Interviewer: How does the starting design, a 65-residue minibinder, sit on its target, a DUF6673 domain-containing protein?

Starting design: DEEENLRSFATLLIAFFKLPSKTEEYKKLGKRFYRLFAKAVKPYVDKNEELREIAKEVEEAFKKQ

Target: MVIHGVILDFSLYNSKNIQMRERYFEELKKMRSIKQDMQANKTEKEKTEYLCKRIKKMFDSVFGSGTGVKICGEEDDLLVCMDAYERLVNEQMRQQKRYKGIMRNLGNLSKGTSKK

Here is the predicted structure of the unmutated complex.
């Protein structure tokens, strides 16, 4: 896939990418701490920078060091970072839907004449 | 796994929607994100009380932006 001109190997259901898939879901789990880190003492600027940093760190962890800066830029532009993250999650959902559809079709074939 | 991803996604969205300075570009992106989240959470809201409450929280934050 391509996000902001950067080519990414994000084939979640390819066996070569099992470790990348595990890193992706582990980084998503880490984002739960955002609620605690966004305490009332943080300014709007600090909150924006924090969210951008977390998104760039996720891209680095999943695809390799420097990927976050390549996709999102060096500046903490929240619009750019959130757009990149939305594109990644959207592709994950596309792949999961396609995979589930393939599994359903294979299940129907193995059942034979159960319905059609 | 998918439920944990939705919790994390919701946390990020709520943080984004609560930022007070929204441009038209931010509002358009917010709609894209909310639509994506709403589609993703829909299969779970009837069977998972926690995700149902989280979905309500995300919707409320989105409407207030």
């Amino acid at each position: 896939m391509v996000i902001h001109g950067v080519i990414l190997d994000f084939s979640l259901y390819n066996s070569k990418n099992i470790q990348m898939r595990e890193r992706y879901f582990e980084e998503l789990k880490k984002m739960r701490s955002i609620k605690q880190d966004m305490q009332a003492n943080k300014t709007e600027k600090e909150k924006t920078e924090y969210l951008c940093k977390r998104i760039k760190k996720m891209f680095d962890s999943v695809f390799g060091s420097g990927t976050g800066v390549k996709i999102c830029g060096e500046e903490d532009d929240l619009l750019v970072c959130m757009d990149a993250y939305e594109r990644l999650v959207n592709e994950q959902m596309r792949q999961q839907k396609r995979y589930k559809g393939i599994m359903r079709n294979l299940g129907n074939l193995s059942k034979g004449t159960s319905k059609k | 796994d998918e439920e944990e991803n939705l919790r994390s996604f919701a946390t990020l969205l709520i943080a984004f929607f609560k930022l007070p300075s929204k441009t038209e570009e931010y509002k358009k992106l917010g709609k894209r994100f909310y639509r994506l989240f709403a589609k993703a959470v829909k299969p779970y809201v009837d069977k998972n009380e926690e995700l149902r409450e989280i979905a309500k929280e995300v919707e409320e934050a989105f409407k207030k932006q």

Designer: Every structure and outcome described here is computed, not measured. The binder lays its first two helices against a largely helical site. Its F9, L12, F16, L29 and F33 cover a hydrophobic patch that includes target L78, L79, M82, Y85 and V89. Each chain has an R32: the binder's forms salt bridges with target D83 and E86, while the target's pairs with binder E4.

Interviewer: What does L13R do in the first round?

Designer: Predicted affinity is about the same, so the starting design stays. On helix 1, L13 has no steady contact with the target, and arginine only grazes target Y85 and V89. The position appears to contribute little directly.

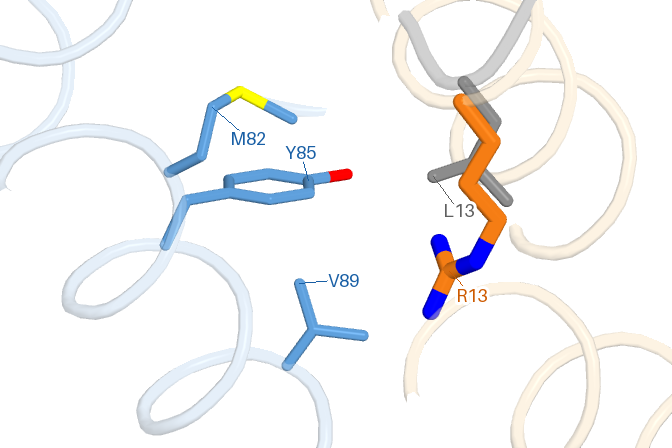
L13R near target M82, Y85 and V89, with the old side chain gray, the new one orange and target residues blue. These views use one predicted model apiece and draw its polar contacts as dashes; some don't hold up in repeat predictions, and the text doesn't count them.

Interviewer: And L36V, on helix 2?

Designer: It comes out ahead in the prediction and becomes the best design so far. Leucine rests against target V89, N90 and M93, whereas the shorter valine meets E86 and N90. Contacts along helix 1 shift too, so the benefit may come from how the whole binder settles.

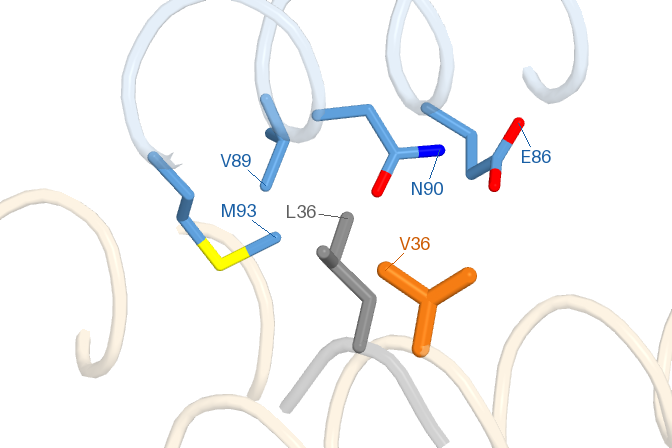
L36V beside target E86, V89, N90 and M93.

Interviewer: What happens with R32A in the binder?

Designer: It is predicted to diminish binding sharply and is dropped. Alanine cannot form the salt bridges from helix 2 to target D83 and E86, and the binder no longer has a reliable placement. That suggests this pairing anchors the helix.

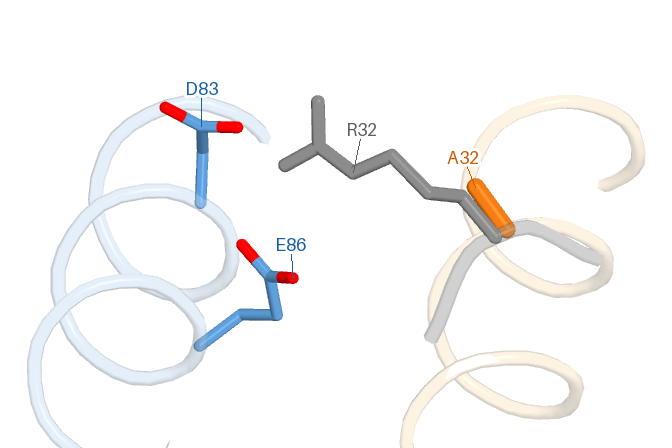
R32A opposite target D83 and E86.

Interviewer: How does T11D fare?

Designer: It is computed to be unfavorable, so threonine stays. This helix 1 position goes from touching target I34 to lying against K35, without forming a salt bridge. Aspartate probably pays a price for shedding water and gets little back.

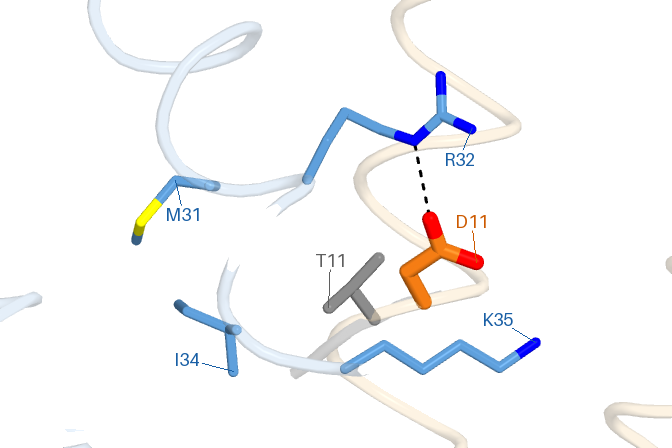
T11D with target M31, R32, I34 and K35.

Interviewer: What about E4F, near the start of helix 1?

Designer: Predicted affinity is lower, and the change is set aside. Glutamate touches target L28 and K29 and forms a salt bridge with target R32. Phenylalanine still leans on K29 and R32, but losing the charge pairing is a plausible cost.

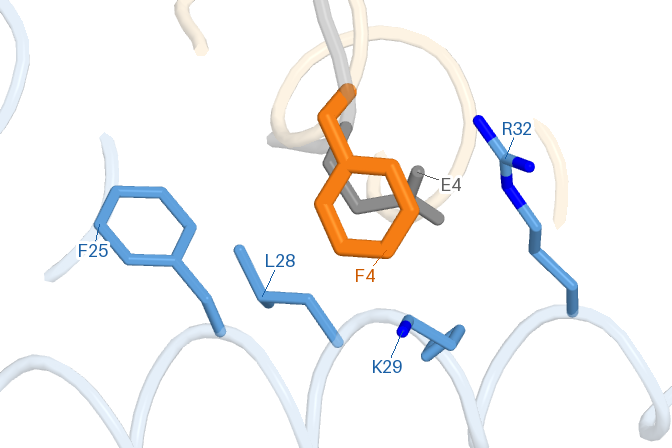
E4F alongside target F25, L28, K29 and R32.

Interviewer: What comes of E2P+Y26V+R32E?

Designer: The trio falls far behind in the prediction and is discarded. Beforehand, binder E2 meets target Q96 and K100, Y26 touches target L79, and binder R32 pairs with target D83 and E86. Afterward, no dependable arrangement emerges. Glutamate facing those acids is a likely problem, though this round cannot separate the changes.

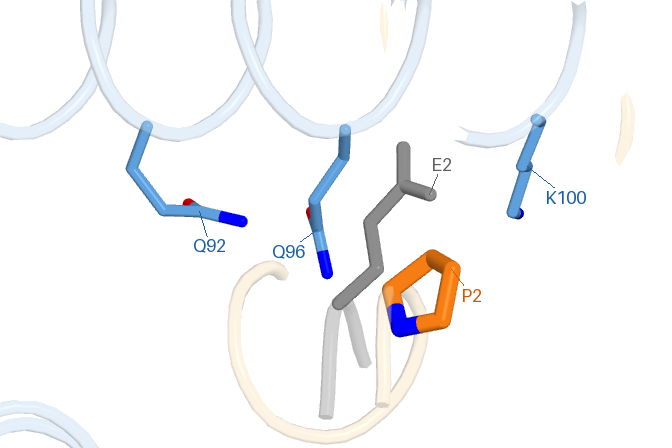
E2P near target Q92, Q96 and K100.

Interviewer: And E57Q, on helix 3?

Designer: It is level by the score, leaving the best design so far unchanged. Glutamate only brushes target K35, and glutamine has no lasting contact, so there seems to be little at stake here.

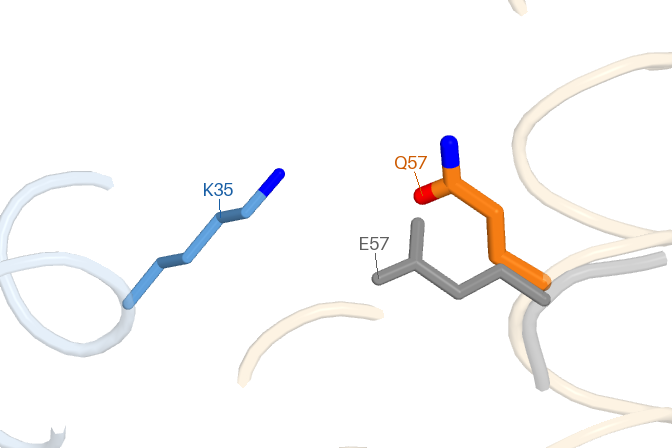
E57Q with target K35.

Interviewer: How about E4I+R7K+L12D, all on helix 1?

Designer: That set is computed to be strongly unfavorable and is not kept. The binder's placement becomes uncertain. E4I removes the salt bridge to target R32, R7K retains a positive charge, and L12D replaces a leucine nestled among target M31, I34, I55, M82 and Y85. A charge in that oily pocket is my main suspect, but it is not isolated.

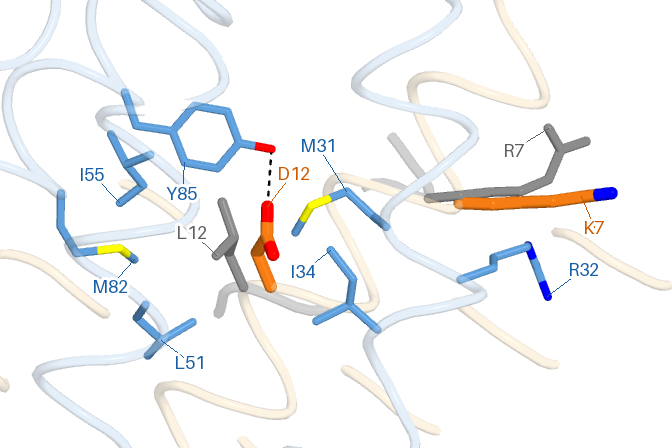
L12D and R7K with target M31, R32, I34, L51, I55, M82 and Y85.

Interviewer: What does F33S do?

Designer: It is predicted to boost binding and is carried forward. On helix 2, phenylalanine lies across target M82, D83 and E86, while serine makes a hydrogen bond to E86. A small polar group may suit this acidic edge better than an aromatic ring. Binder L29 also picks up contact with target M82.

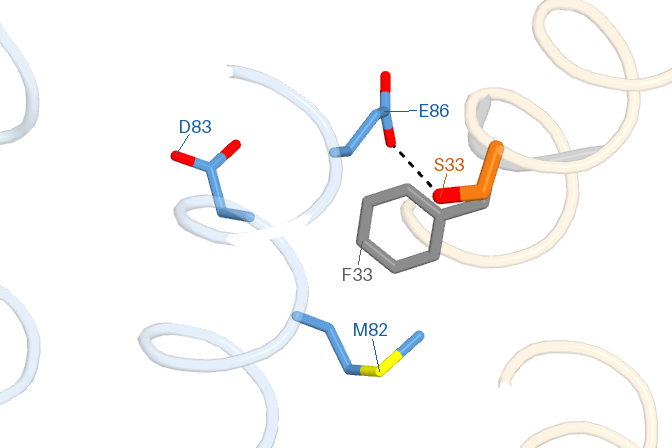
F33S beside target M82, D83 and E86.

Interviewer: And L12W?

Designer: It is inferior by the score, so leucine remains. Tryptophan keeps target I55, M82 and Y85, loses M31, reaches L51 and L78, and hydrogen-bonds to the L51 backbone. Those contacts do not explain the setback, although the ring may be too bulky for a comfortable fit.

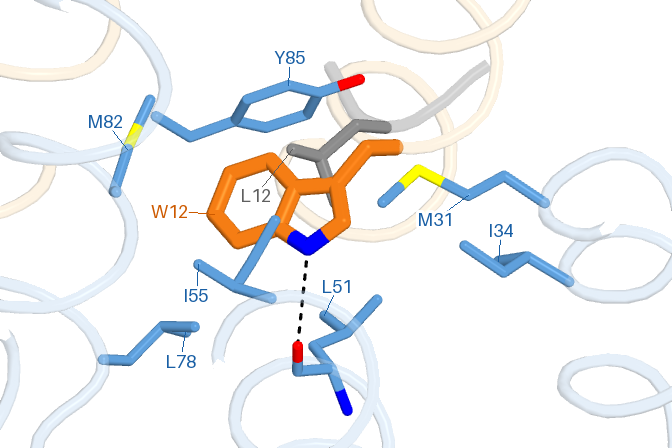
L12W among target M31, I34, L51, I55, L78, M82 and Y85.

Interviewer: Where does L29W+R32Y+E57Q land?

Designer: About even in the prediction, and it is not adopted. On helix 2, W29 adds target D83 to leucine's contacts with L79 and M82. Y32 trades the salt bridges for a hydrogen bond to target E86, which binder S33 stops bonding to. Q57 gives up the salt bridge that E57 now makes with target K35. Gains and losses may cancel.

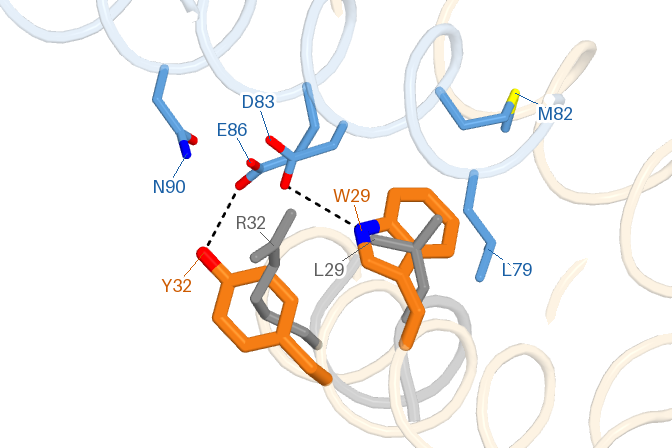
L29W and R32Y with target L79, M82, D83, E86 and N90.

Interviewer: What is the effect of Y26P?

Designer: Predicted affinity is much lower, so tyrosine stays. It touches target L78 and L79, while proline reaches only L79. Proline also lacks a backbone hydrogen-bond donor and may distort helix 2, which could matter more than the missing contact.

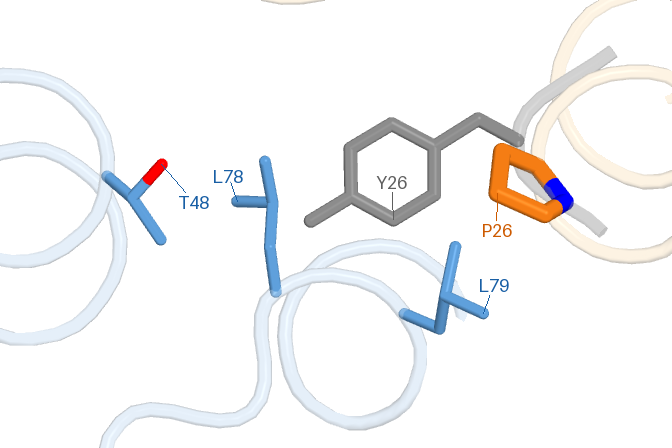
Y26P near target T48, L78 and L79.

Interviewer: How does the binder take R32S?

Designer: It comes out behind in the prediction, and arginine is retained. Serine hydrogen-bonds to target E86, but that seems an incomplete substitute for salt bridges to D83 and E86.

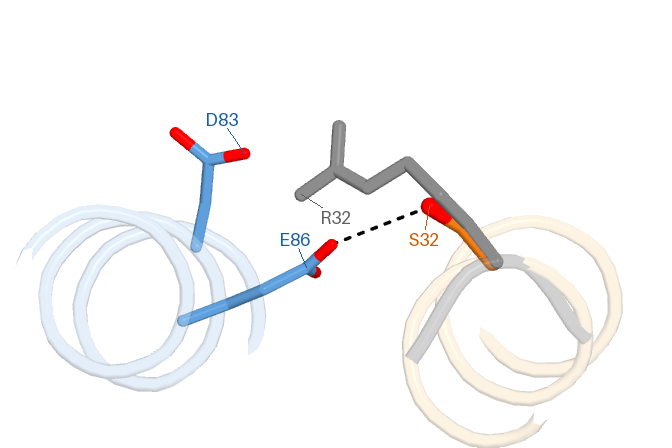
R32S facing target D83 and E86.

Interviewer: What about T11S?

Designer: It is superior by the score and gives a new best design so far. Threonine sits against target R32 and I34. Serine keeps touching R32 and forms hydrogen bonds with the target backbone at M31, R32, I34 and K35. Without threonine's methyl group, the hydroxyl can probably tuck in closer, and unlike aspartate it can donate a hydrogen bond to a carbonyl.

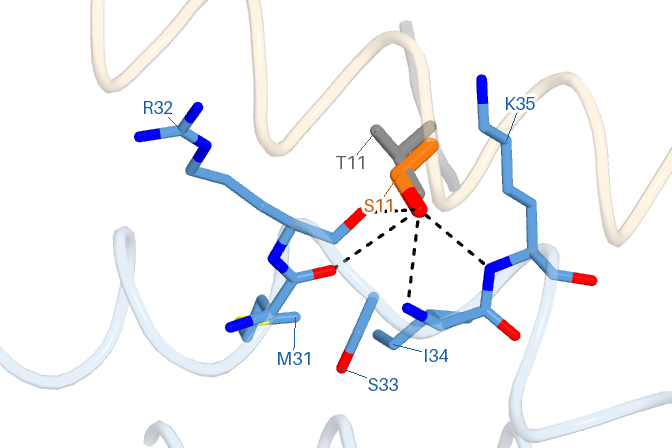
T11S with target M31, R32, S33, I34 and K35.

Interviewer: And R32N in the binder?

Designer: It is predicted to diminish binding greatly and is rejected. The salt bridges vanish, and asparagine hardly reaches target E86. Serine, and tyrosine in its combination, keep a hydrogen bond to E86 and fare less badly, so a firm polar link to that acid seems to matter.

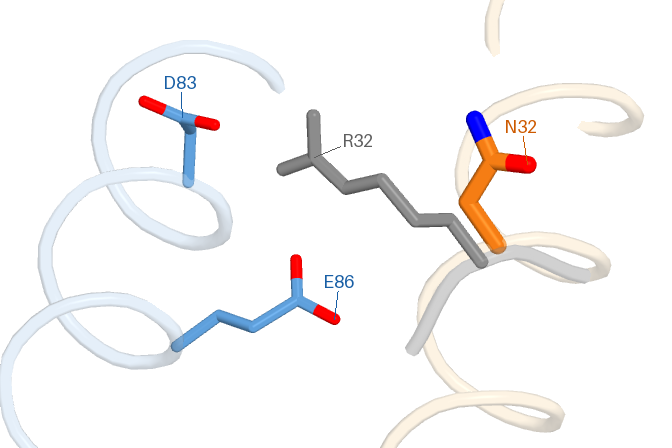
R32N next to target D83 and E86.

Interviewer: What happens with S8A+Y26L+V36L?

Designer: Together they are computed to be favorable, and all are kept. On helix 1, A8 holds serine's contact with target L28 but loses M31. L26 touches target L78 and L79, as tyrosine does. Position 36 returns to leucine, extending from target E86 to N90 and M93. Alanine and leucine generally suit helices, which may help, but no single change can claim the gain, especially since valine is preferred at 36 in the earlier setting.

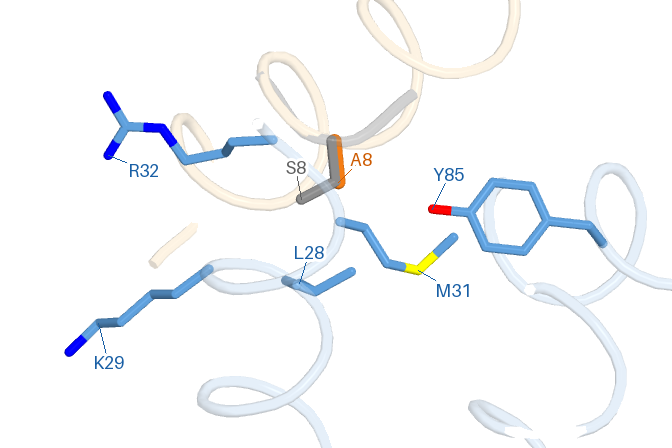
S8A among target L28, K29, M31, R32 and Y85.

Interviewer: How does R7A+L26Q+I54Y turn out?

Designer: Predicted affinity is higher, and the set is carried forward. A7 still touches target R32 but no longer puts a positive charge beside it. Q26 keeps target L79 and lets go of L78. On helix 3, Y54 rests against target K35, where isoleucine has no steady contact. Less repulsion and the added contact could both contribute, even as binder E4 loses its salt bridge to target R32.

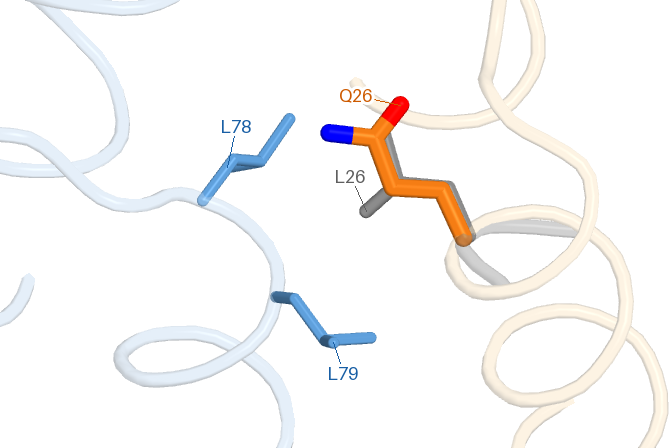
L26Q beside target L78 and L79.

Interviewer: Which design is best overall?

Designer: The one from that round, which is far superior to the start by the score and has a confidently predicted interface. It carries R7A+S8A+T11S+Y26Q+F33S+I54Y.

Its sequence is: DEEENLAAFASLLIAFFKLPSKTEEQKKLGKRSYRLFAKAVKPYVDKNEELREYAKEVEEAFKKQ

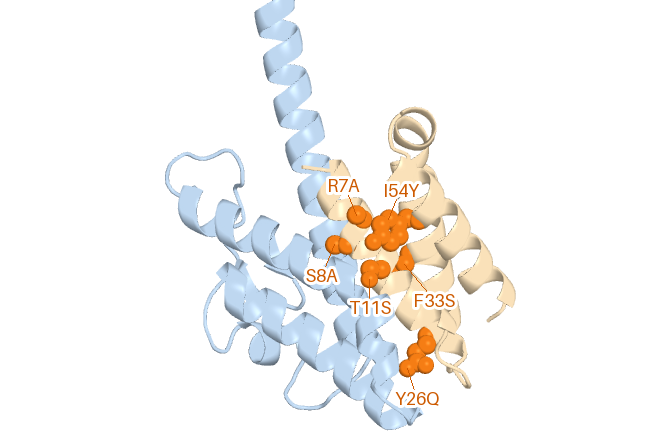
The whole final complex, with the target pale blue, the binder pale orange and side chains that differ from the start as orange spheres.

Interviewer: So what does this target want from a binder?

Designer: The predictions favor a hydrophobic center with well-matched polar groups around it. Binder F9, L12, F16 and L29 cover the patch around target L78, L79, M82, Y85 and V89, with leucine preferred to tryptophan at 12. At the acidic edge formed by target D83 and E86, they favor arginine at binder position 32 and serine at 33. Position 11 does best with serine, whose small hydroxyl reaches the target backbone.

Alanines at 7 and 8, glutamine at 26 and tyrosine at 54 are supported only in combination, and the choice of leucine or valine at 36 may depend on the surroundings. The predictions argue against aspartate at 11 and probably at 12, phenylalanine at 4, proline at 26, and short or acidic side chains in place of the binder's R32.